# Mutating a nanobody against D,D-heptose 1,7-bisphosphate phosphatase

The nanobody covers a surface of D,D-heptose 1,7-bisphosphate phosphatase formed mainly by a helix, the loop that follows it and an adjoining strand.

Target sequence: MNYTTIFLDRDGVINRKRDDDYVKHWGEFEFLPGVKEALKILTEKNYRLIVVTNQRGIARGLMTMEDLQDIHARMVGELTASGAEITAIFCCPHDKDQCDCRKPKTGMFLQAQQQMHEIEFAKSILIGDSLSDMEAGAKLGCRNILIGEDANYDCATSLSDAVAKYQL

Starting nanobody sequence: QVQLVESGGGLVQPGGSLRLSCAASGFTFSNDISTWVRQAPGKGPEWIAVIYEDVIYTRTDSTKGRFTISRDNAKNTLYLQMTSLKPEDTALYYCAKYPGHDRNLWIAYRGPGTQVTVSS

Co-folded model of the target and the binder:
Amino acid sequence: MNYTTIFLDRDGVINRKRDDDYVKHWGEFEFLPGVKEALKILTEKNYRLIVVTNQRGIARGLMTMEDLQDIHARMVGELTASGAEITAIFCCPHDKDQCDCRKPKTGMFLQAQQQMHEIEFAKSILIGDSLSDMEAGAKLGCRNILIGEDANYDCATSLSDAVAKYQL
Amino acid sequence: QVQLVESGGGLVQPGGSLRLSCAASGFTFSNDISTWVRQAPGKGPEWIAVIYEDVIYTRTDSTKGRFTISRDNAKNTLYLQMTSLKPEDTALYYCAKYPGHDRNLWIAYRGPGTQVTVSS
């Protein structure tokens, strides 16, 4: 199967997840080991790399949309400097049950396809660290890879491991 | 309406220099993420550099210290200074921005580009 698009969760896949909290400014953002190199490899293989992220901290008033944009601008800048190119970032700033975009709902993925008509979910991979990611991917017909351990899914210990293990 | 217009490309010998310009209307470079991107024939786009506010990120592998992004806020113009040009730098160069009015980051605006050809 020739895959053309990789959808990536942000927290727990690209950056270290903050337990019981959110990444609210750049100082709290930490790339996970090997992620920049993994994303560079995927860029060199001409994958369309699309970040899809739930950001409930905005609805909870713990950060602003401007804070999130600053984080994502700096993330993109550092990835670009290392040779990794993110095609797009889609975020859900809403609280639970207030939208169609918060994973496991599929709205962010449908927005991506609306803007990039060439996206075919059957030729797409979704890499996430939670069951909400896996559920969203299943609804769309994506190939799912879980960063974590679960007998029901193709698993990896990191994005770097996923790239090597599944020959992405 | 957002418009981006690149200029300053052309034919140059190996080892030469060029300064590319990207004039913007309908938005302000100082408020958004702006990039220089190149695309060689038969290849995918390659992001060269990003500028966001006063922070600059420059690709460190393929252009390694030879290309510098800068901005003139008074003229609302983005620049790419290229030095020590090589034949592999031959490409269509364009500037692009992420949309600033949306919660999502998606490159919605690109200029038509300016061709750079490095050949003896």

Numbering is sequential along each chain and follows no antibody scheme. All structures and binding effects here are computed rather than measured, and may be mistaken.

At the start, the binder's CDR1 and CDR2 lie along the target helix that spans Met65 to Ala81. The binder's framework and Arg59 meet the target loop around Glu85, while CDR3 reaches the target strand from Ala88 to Cys91. Each round mutates the running best, initially this starting design.

## Round 1: Thr58 to Phe

Mutating the binder's Thr58 to Phe, in CDR2, gives a large predicted loss. Threonine only grazes the target's Ala81, and with phenylalanine the binder cannot be placed reliably. The aromatic ring may be too bulky for this position, although no dependable structure shows it. The starting design is retained.

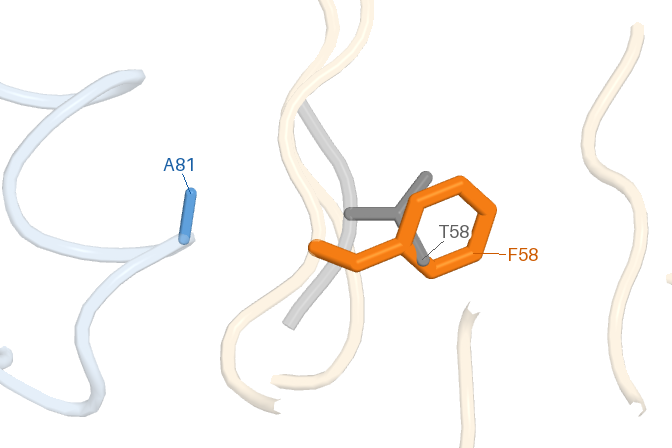
Thr58 to Phe, with the variant laid onto the earlier pose, showing the old side chain in gray, the new one in orange and the target's Ala81 in blue. Only one of the repeated predictions is pictured each time, with dashes for its possible hydrogen bonds; the text follows the consensus of the predictions, so the two can differ.

## Round 2: Ile33 to Leu

With Ile33 to Leu in CDR1, the nanobody is predicted to bind better. Both side chains rest against the target's Ala73, and the binder's Leu105 gains contact with the target's Val76. Leucine branches farther from the backbone than isoleucine, which may fit this small hydrophobic patch more comfortably. Leu33 joins the running best.

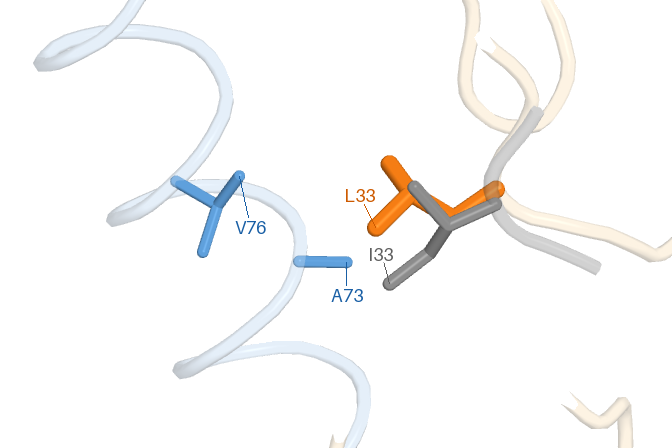
Ile33 to Leu beside the target's Ala73 and Val76.

## Round 3: His101 to Thr

His101 to Thr, in CDR3, ranks lower and is dropped. Histidine brushes the target's Glu66 and Gln69, whereas threonine makes no lasting contact. Farther away, the binder's Arg59 loses its salt bridge to the target's Glu85 and approaches the positive Lys40, while the binder's Thr60 loses its backbone hydrogen bond to the target's Ala81. The cost may therefore be indirect.

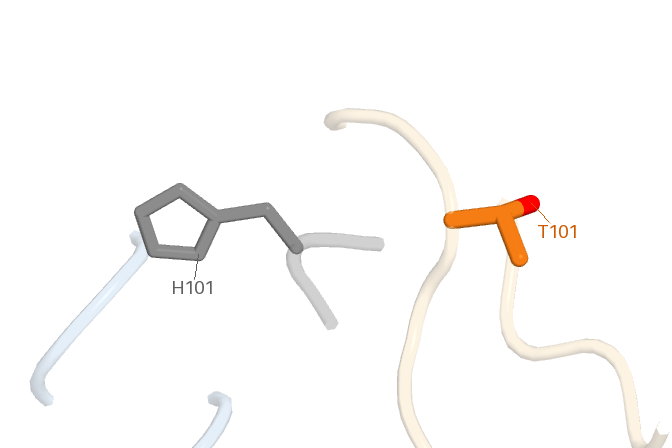
His101 to Thr, with the old binder laid onto the new pose and no target residue close enough to draw.

## Round 4: Tyr57 to His

The CDR2 mutation Tyr57 to His is predicted to diminish binding sharply. Tyrosine lies over Gly77 and Glu78 of the target helix, and the histidine variant finds no convincing placement. Glycine leaves a flat opening on a helix, which the smaller, more polar ring probably covers less well. Tyr57 stays.

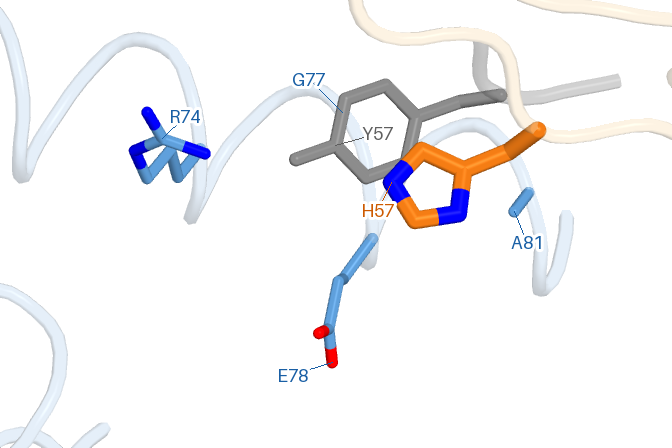
Tyr57 to His near the target's Arg74, Gly77, Glu78 and Ala81.

## Round 5: Leu33 to Ile, Arg103 to Gly, Leu105 to Ile and Trp106 to Met

Reverting Leu33 to Ile, together with Arg103 to Gly, Leu105 to Ile and Trp106 to Met in CDR3, greatly underperforms in silico. Glycine gives up arginine's packing against the target's Met65, Cys91 and Pro93. The pose moves, and the binder's Met106 takes over Leu105's contacts with the target's His72 and Ile89, including the backbone hydrogen bond to Ile89. CDR3 appears to slip along the strand by one residue. No single mutation can be blamed, and none is kept.

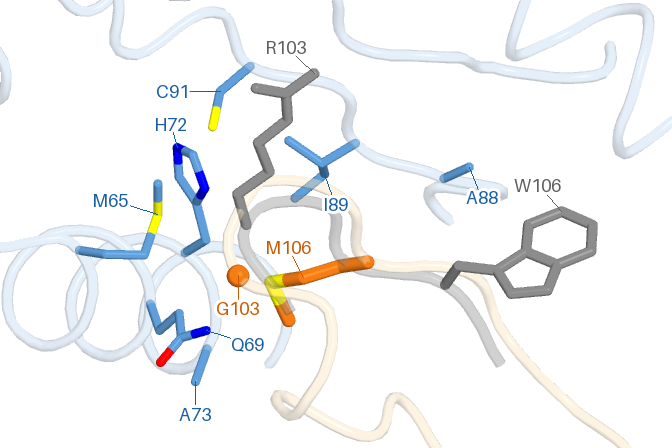
Arg103 to Gly and Trp106 to Met among target residues including Met65, His72, Ile89 and Cys91.

## Round 6: Gly100 to Met

Gly100 to Met, in CDR3, is predicted to boost binding and is carried forward. Glycine hardly reaches the target's Gln69, but methionine packs against it and adds a hydrogen bond through its backbone. A flexible nonpolar side chain can lie along the methylene groups of glutamine. This plausibly outweighs the contacts lost, between the binder's Arg103 and the target's Cys91 backbone and between the binder's Leu105 and the target's Val76.

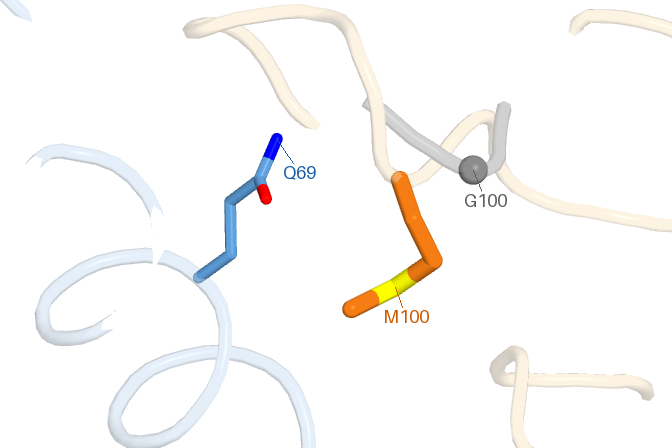
Gly100 to Met beside the target's Gln69.

## Round 7: Leu33 to Arg, Val50 to Ile, Val55 to Leu and Asp102 to Ala

Leu33 to Arg, Val50 to Ile, Val55 to Leu and Asp102 to Ala, spread over all three CDRs, together rank far lower. In the running best, Leu33 and Val50 sit against the target's Ala73 and Thr80, Val55 skims its Arg74, and the backbone of Asp102 hydrogen bonds to its Gln69. The variant has no trustworthy pose and is discarded. Placing a long, charged arginine on a nonpolar patch is one possible cause, but it is not tested alone.

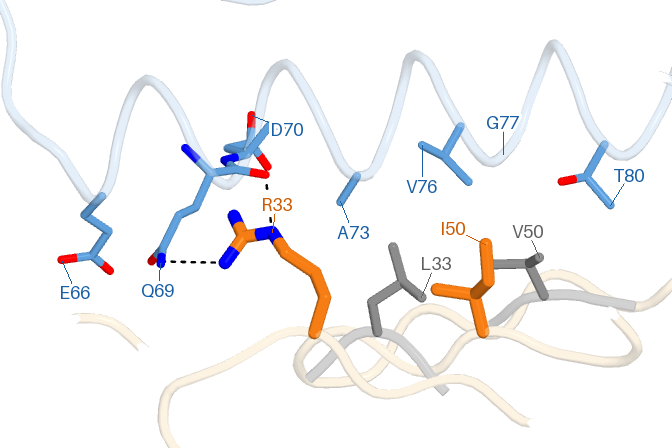
Leu33 to Arg and Val50 to Ile near target residues including Asp70, Ala73, Val76 and Thr80.

## Round 8: Glu53 to Met, Thr58 to Tyr, Asp102 to Tyr and Arg103 to Val

Combining Glu53 to Met and Thr58 to Tyr in CDR2 with Asp102 to Tyr and Arg103 to Val in CDR3 brings a large predicted loss. Binder position 53 loses a salt bridge to the target's Arg74, and position 102 loses its hydrogen bond to the target's Gln69. Val103 still packs against the target, but the binder shifts, breaking the bonds from its Trp47 and Arg59 to the target's Glu85. These lost polar contacts may explain the result, and the set is dropped.

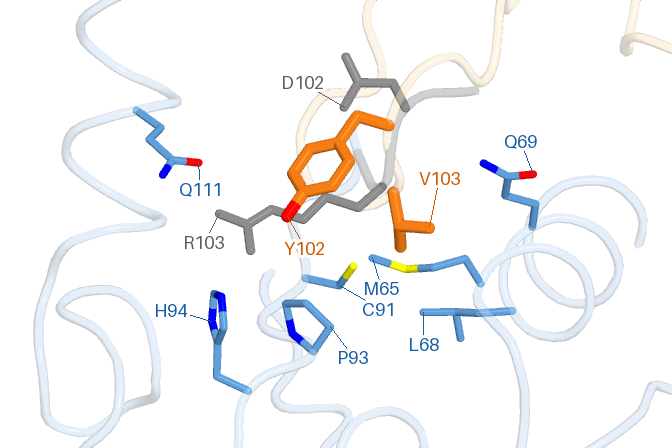
Arg103 to Val and Asp102 to Tyr with target residues including Met65, Leu68, Gln69 and Cys91.

## Round 9: Tyr52 to Trp

After Tyr52 to Trp in CDR2, the nanobody is predicted to bind much worse. Tyrosine hydrogen bonds to the target's Asp70 and nestles against that residue, Ala73 and Arg74. With tryptophan, no reliable complex emerges, suggesting that the larger ring system fits this stretch of helix poorly. The running best is unchanged.

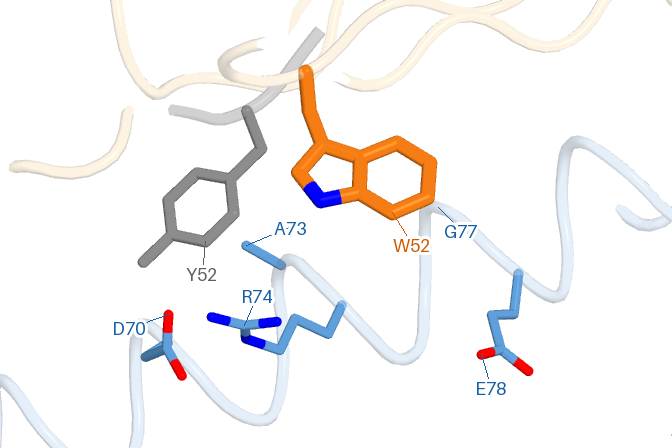
Tyr52 to Trp near the target's Asp70, Ala73, Arg74, Gly77 and Glu78.

## Round 10: Glu53 to Lys, Ile56 to Pro, Thr58 to Ile and Ala108 to Gln

A variant with Glu53 to Lys, Ile56 to Pro and Thr58 to Ile in CDR2, plus Ala108 to Gln in CDR3, outperforms the running best in silico. The binder's Glu53 pairs with the target's Arg74 but also lies near its negative Asp70. Lysine replaces this mixed arrangement with a salt bridge to Asp70. Binder positions 56 and 108 have no persistent contact before or after, and position 58 still only grazes the target's Ala81. The charge reversal is the most visible explanation, but its contribution is not isolated. All four mutations are carried forward.

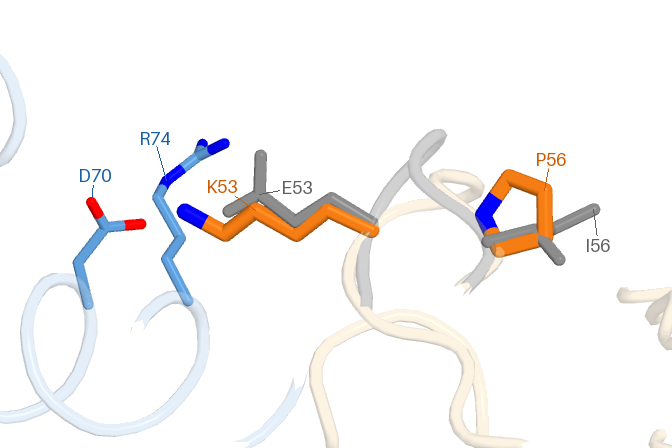
Glu53 to Lys and Ile56 to Pro with the target's Asp70 and Arg74.

## Round 11: Ile107 to Leu

Ile107 to Leu, in CDR3, ranks far lower and is not kept. Isoleucine makes no stable contact with the target, yet the leucine variant cannot be positioned with confidence. The contacts do not explain this result.

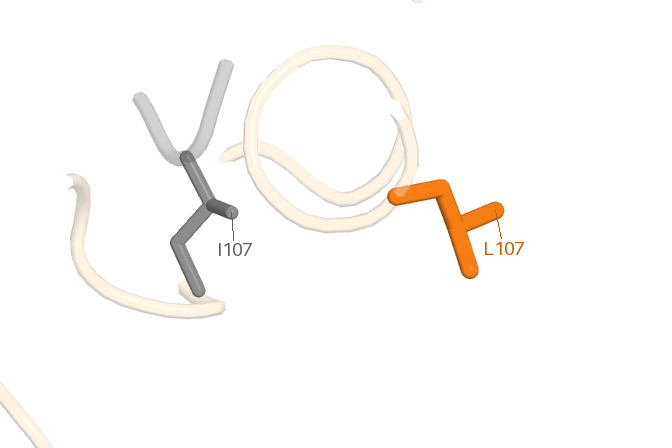
Ile107 to Leu, with the variant laid onto the earlier pose and no target residue close enough to draw.

## Round 12: Tyr52 to Trp

Tyr52 to Trp, now made in the running best that carries Lys53, again gives a large predicted loss. Tryptophan keeps the hydrogen bond to the target's Asp70 but packs only against its Ala73. The binder moves, and its Tyr57 leaves the target's Gly77 and Glu78. Tyrosine is retained, and its shape seems to matter beyond the hydrogen bond.

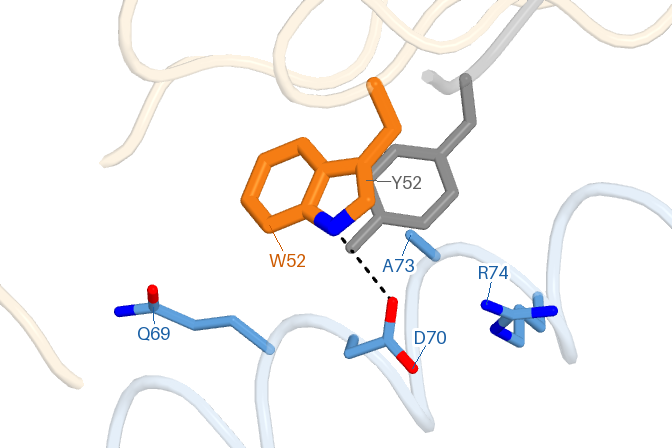
Tyr52 to Trp beside the target's Gln69, Asp70, Ala73 and Arg74.

## Round 13: Ile58 to Met, Arg59 to Met, Asp102 to Phe and Arg103 to Ser

Ile58 to Met and Arg59 to Met in CDR2, with Asp102 to Phe and Arg103 to Ser in CDR3, are predicted to diminish binding greatly. In an altered pose, the binder's Met58 settles against the target's Ala81. However, binder position 59 loses its salt bridge to the target's Glu85, position 102 its bond to Gln69, and position 103 its hold on Met65, Cys91, Pro93 and His94. The new packing apparently cannot compensate, though individual effects remain unresolved. The set is discarded.

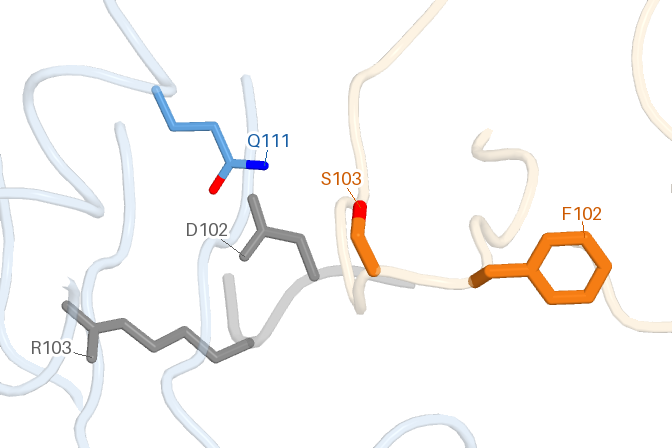
Arg103 to Ser and Asp102 to Phe with the target's Gln111, the old binder laid onto the new pose.

## Round 14: Arg59 to Phe

On its own, Arg59 to Phe strongly underperforms in silico. Arginine lies against Gly83 and pairs with Glu85 in the target loop, whereas phenylalanine maintains no contact. The binder is displaced, its Trp47 losing the hydrogen bond to the target's Glu85 and its Tyr57 leaving the target's Gly77 and Glu78. Arg59 stays, and its charge probably helps to fix the pose.

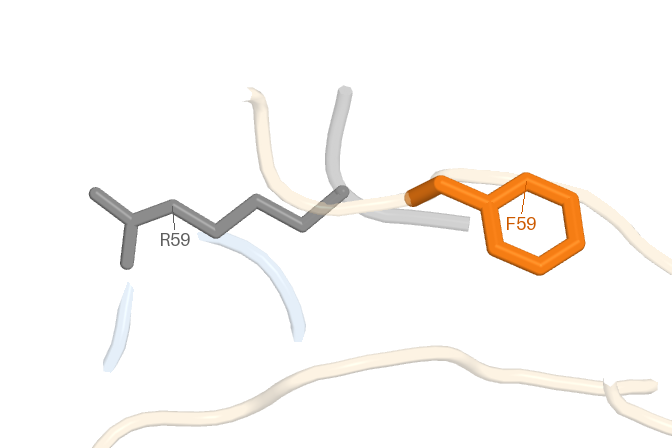
Arg59 to Phe, with the old binder laid onto the new pose and no target residue near enough to show.

## Round 15: Trp106 to Leu

Trp106 to Leu, in CDR3, leaves predicted binding about the same. Both residues pack against the target's Ala88 and Gln115, so a smaller hydrophobic side chain appears sufficient. The running best keeps tryptophan.

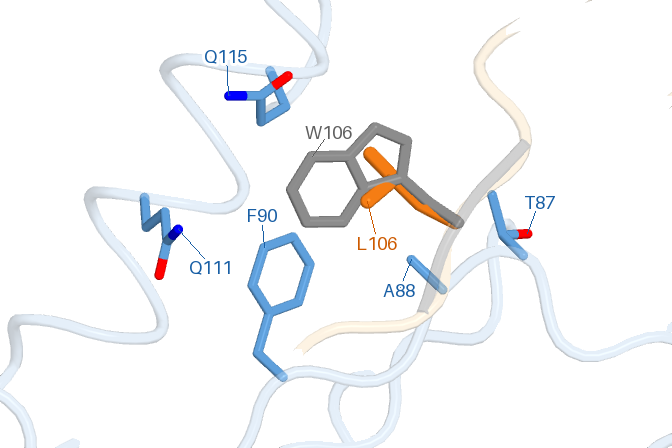
Trp106 to Leu near the target's Thr87, Ala88, Phe90, Gln111 and Gln115.

## Round 16: Leu33 to Val, Ile58 to Thr, Leu105 to Tyr and Trp106 to Val

With Leu33 to Val, Ile58 to Thr, Leu105 to Tyr and Trp106 to Val, the nanobody is predicted to bind far worse. Its Val33 remains on the target helix, while Thr58 loses a marginal contact. Tyr105 abandons the target's His72 and Ile89 for Phe90, Gln111 and Gln115, and the backbone bond to Ile89 passes to the binder's Val106. This resembles the slip in round 5 and suggests that leucine sets the register of CDR3, although position 105 is never mutated alone. None of these mutations is kept.

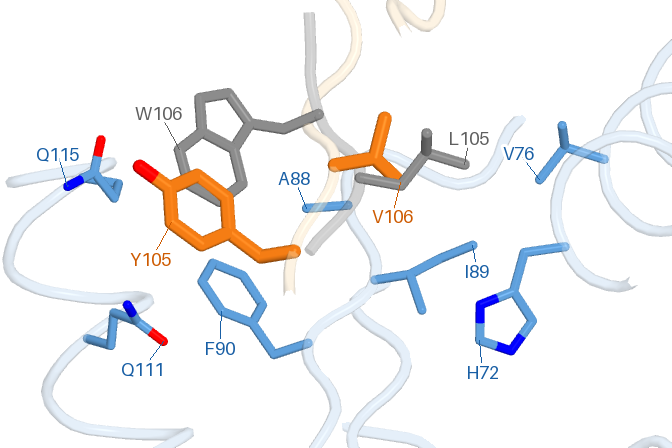
Leu105 to Tyr and Trp106 to Val among target residues including His72, Ile89, Phe90 and Gln115.

## The resulting design

The overall best is the design from round 10, which ranks far higher than the start and has a confidently predicted interface. It carries Ile33 to Leu, Glu53 to Lys, Ile56 to Pro, Thr58 to Ile, Gly100 to Met and Ala108 to Gln.

Final nanobody sequence: QVQLVESGGGLVQPGGSLRLSCAASGFTFSNDLSTWVRQAPGKGPEWIAVIYKDVPYIRTDSTKGRFTISRDNAKNTLYLQMTSLKPEDTALYYCAKYPMHDRNLWIQYRGPGTQVTVSS

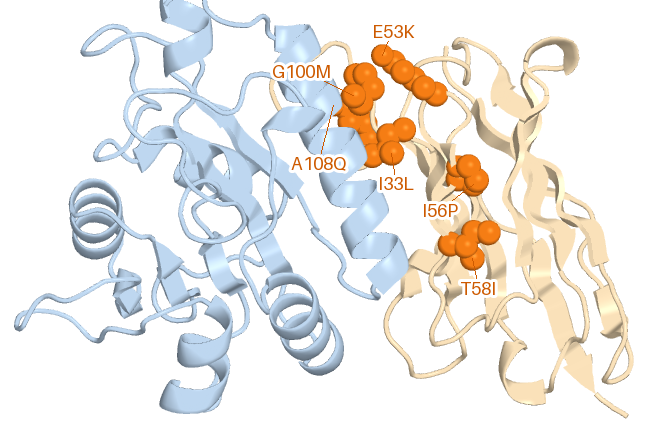
The whole final complex, with the target in pale blue, the binder in pale orange and the side chains that differ from the start as orange spheres.

## What the target wants from a binder

Along the target helix, the predictions favor closely fitting side chains: leucine at binder position 33 over the target's Ala73 and Val76, methionine at 100 against its Gln69, tyrosine at 52 beside its Asp70, and tyrosine at 57 over its Gly77. They also favor positive charges facing the target's acids, with Arg59 opposite Glu85 and, less certainly, Lys53 opposite Asp70.

At the target strand, the higher-ranking designs keep the binder's Arg103 against the target's Met65, Cys91 and Pro93, and its Leu105 paired backbone to backbone with the target's Ile89, though this evidence comes from combined mutations. Binder position 106 accepts tryptophan or leucine.

The predictions disfavor tryptophan at binder position 52, histidine at 57 and phenylalanine at 58 or 59, as well as combinations that shift CDR3 along the strand. They also favor keeping the binder's His101 and Ile107, since a residue with little or no target contact is not necessarily free to change.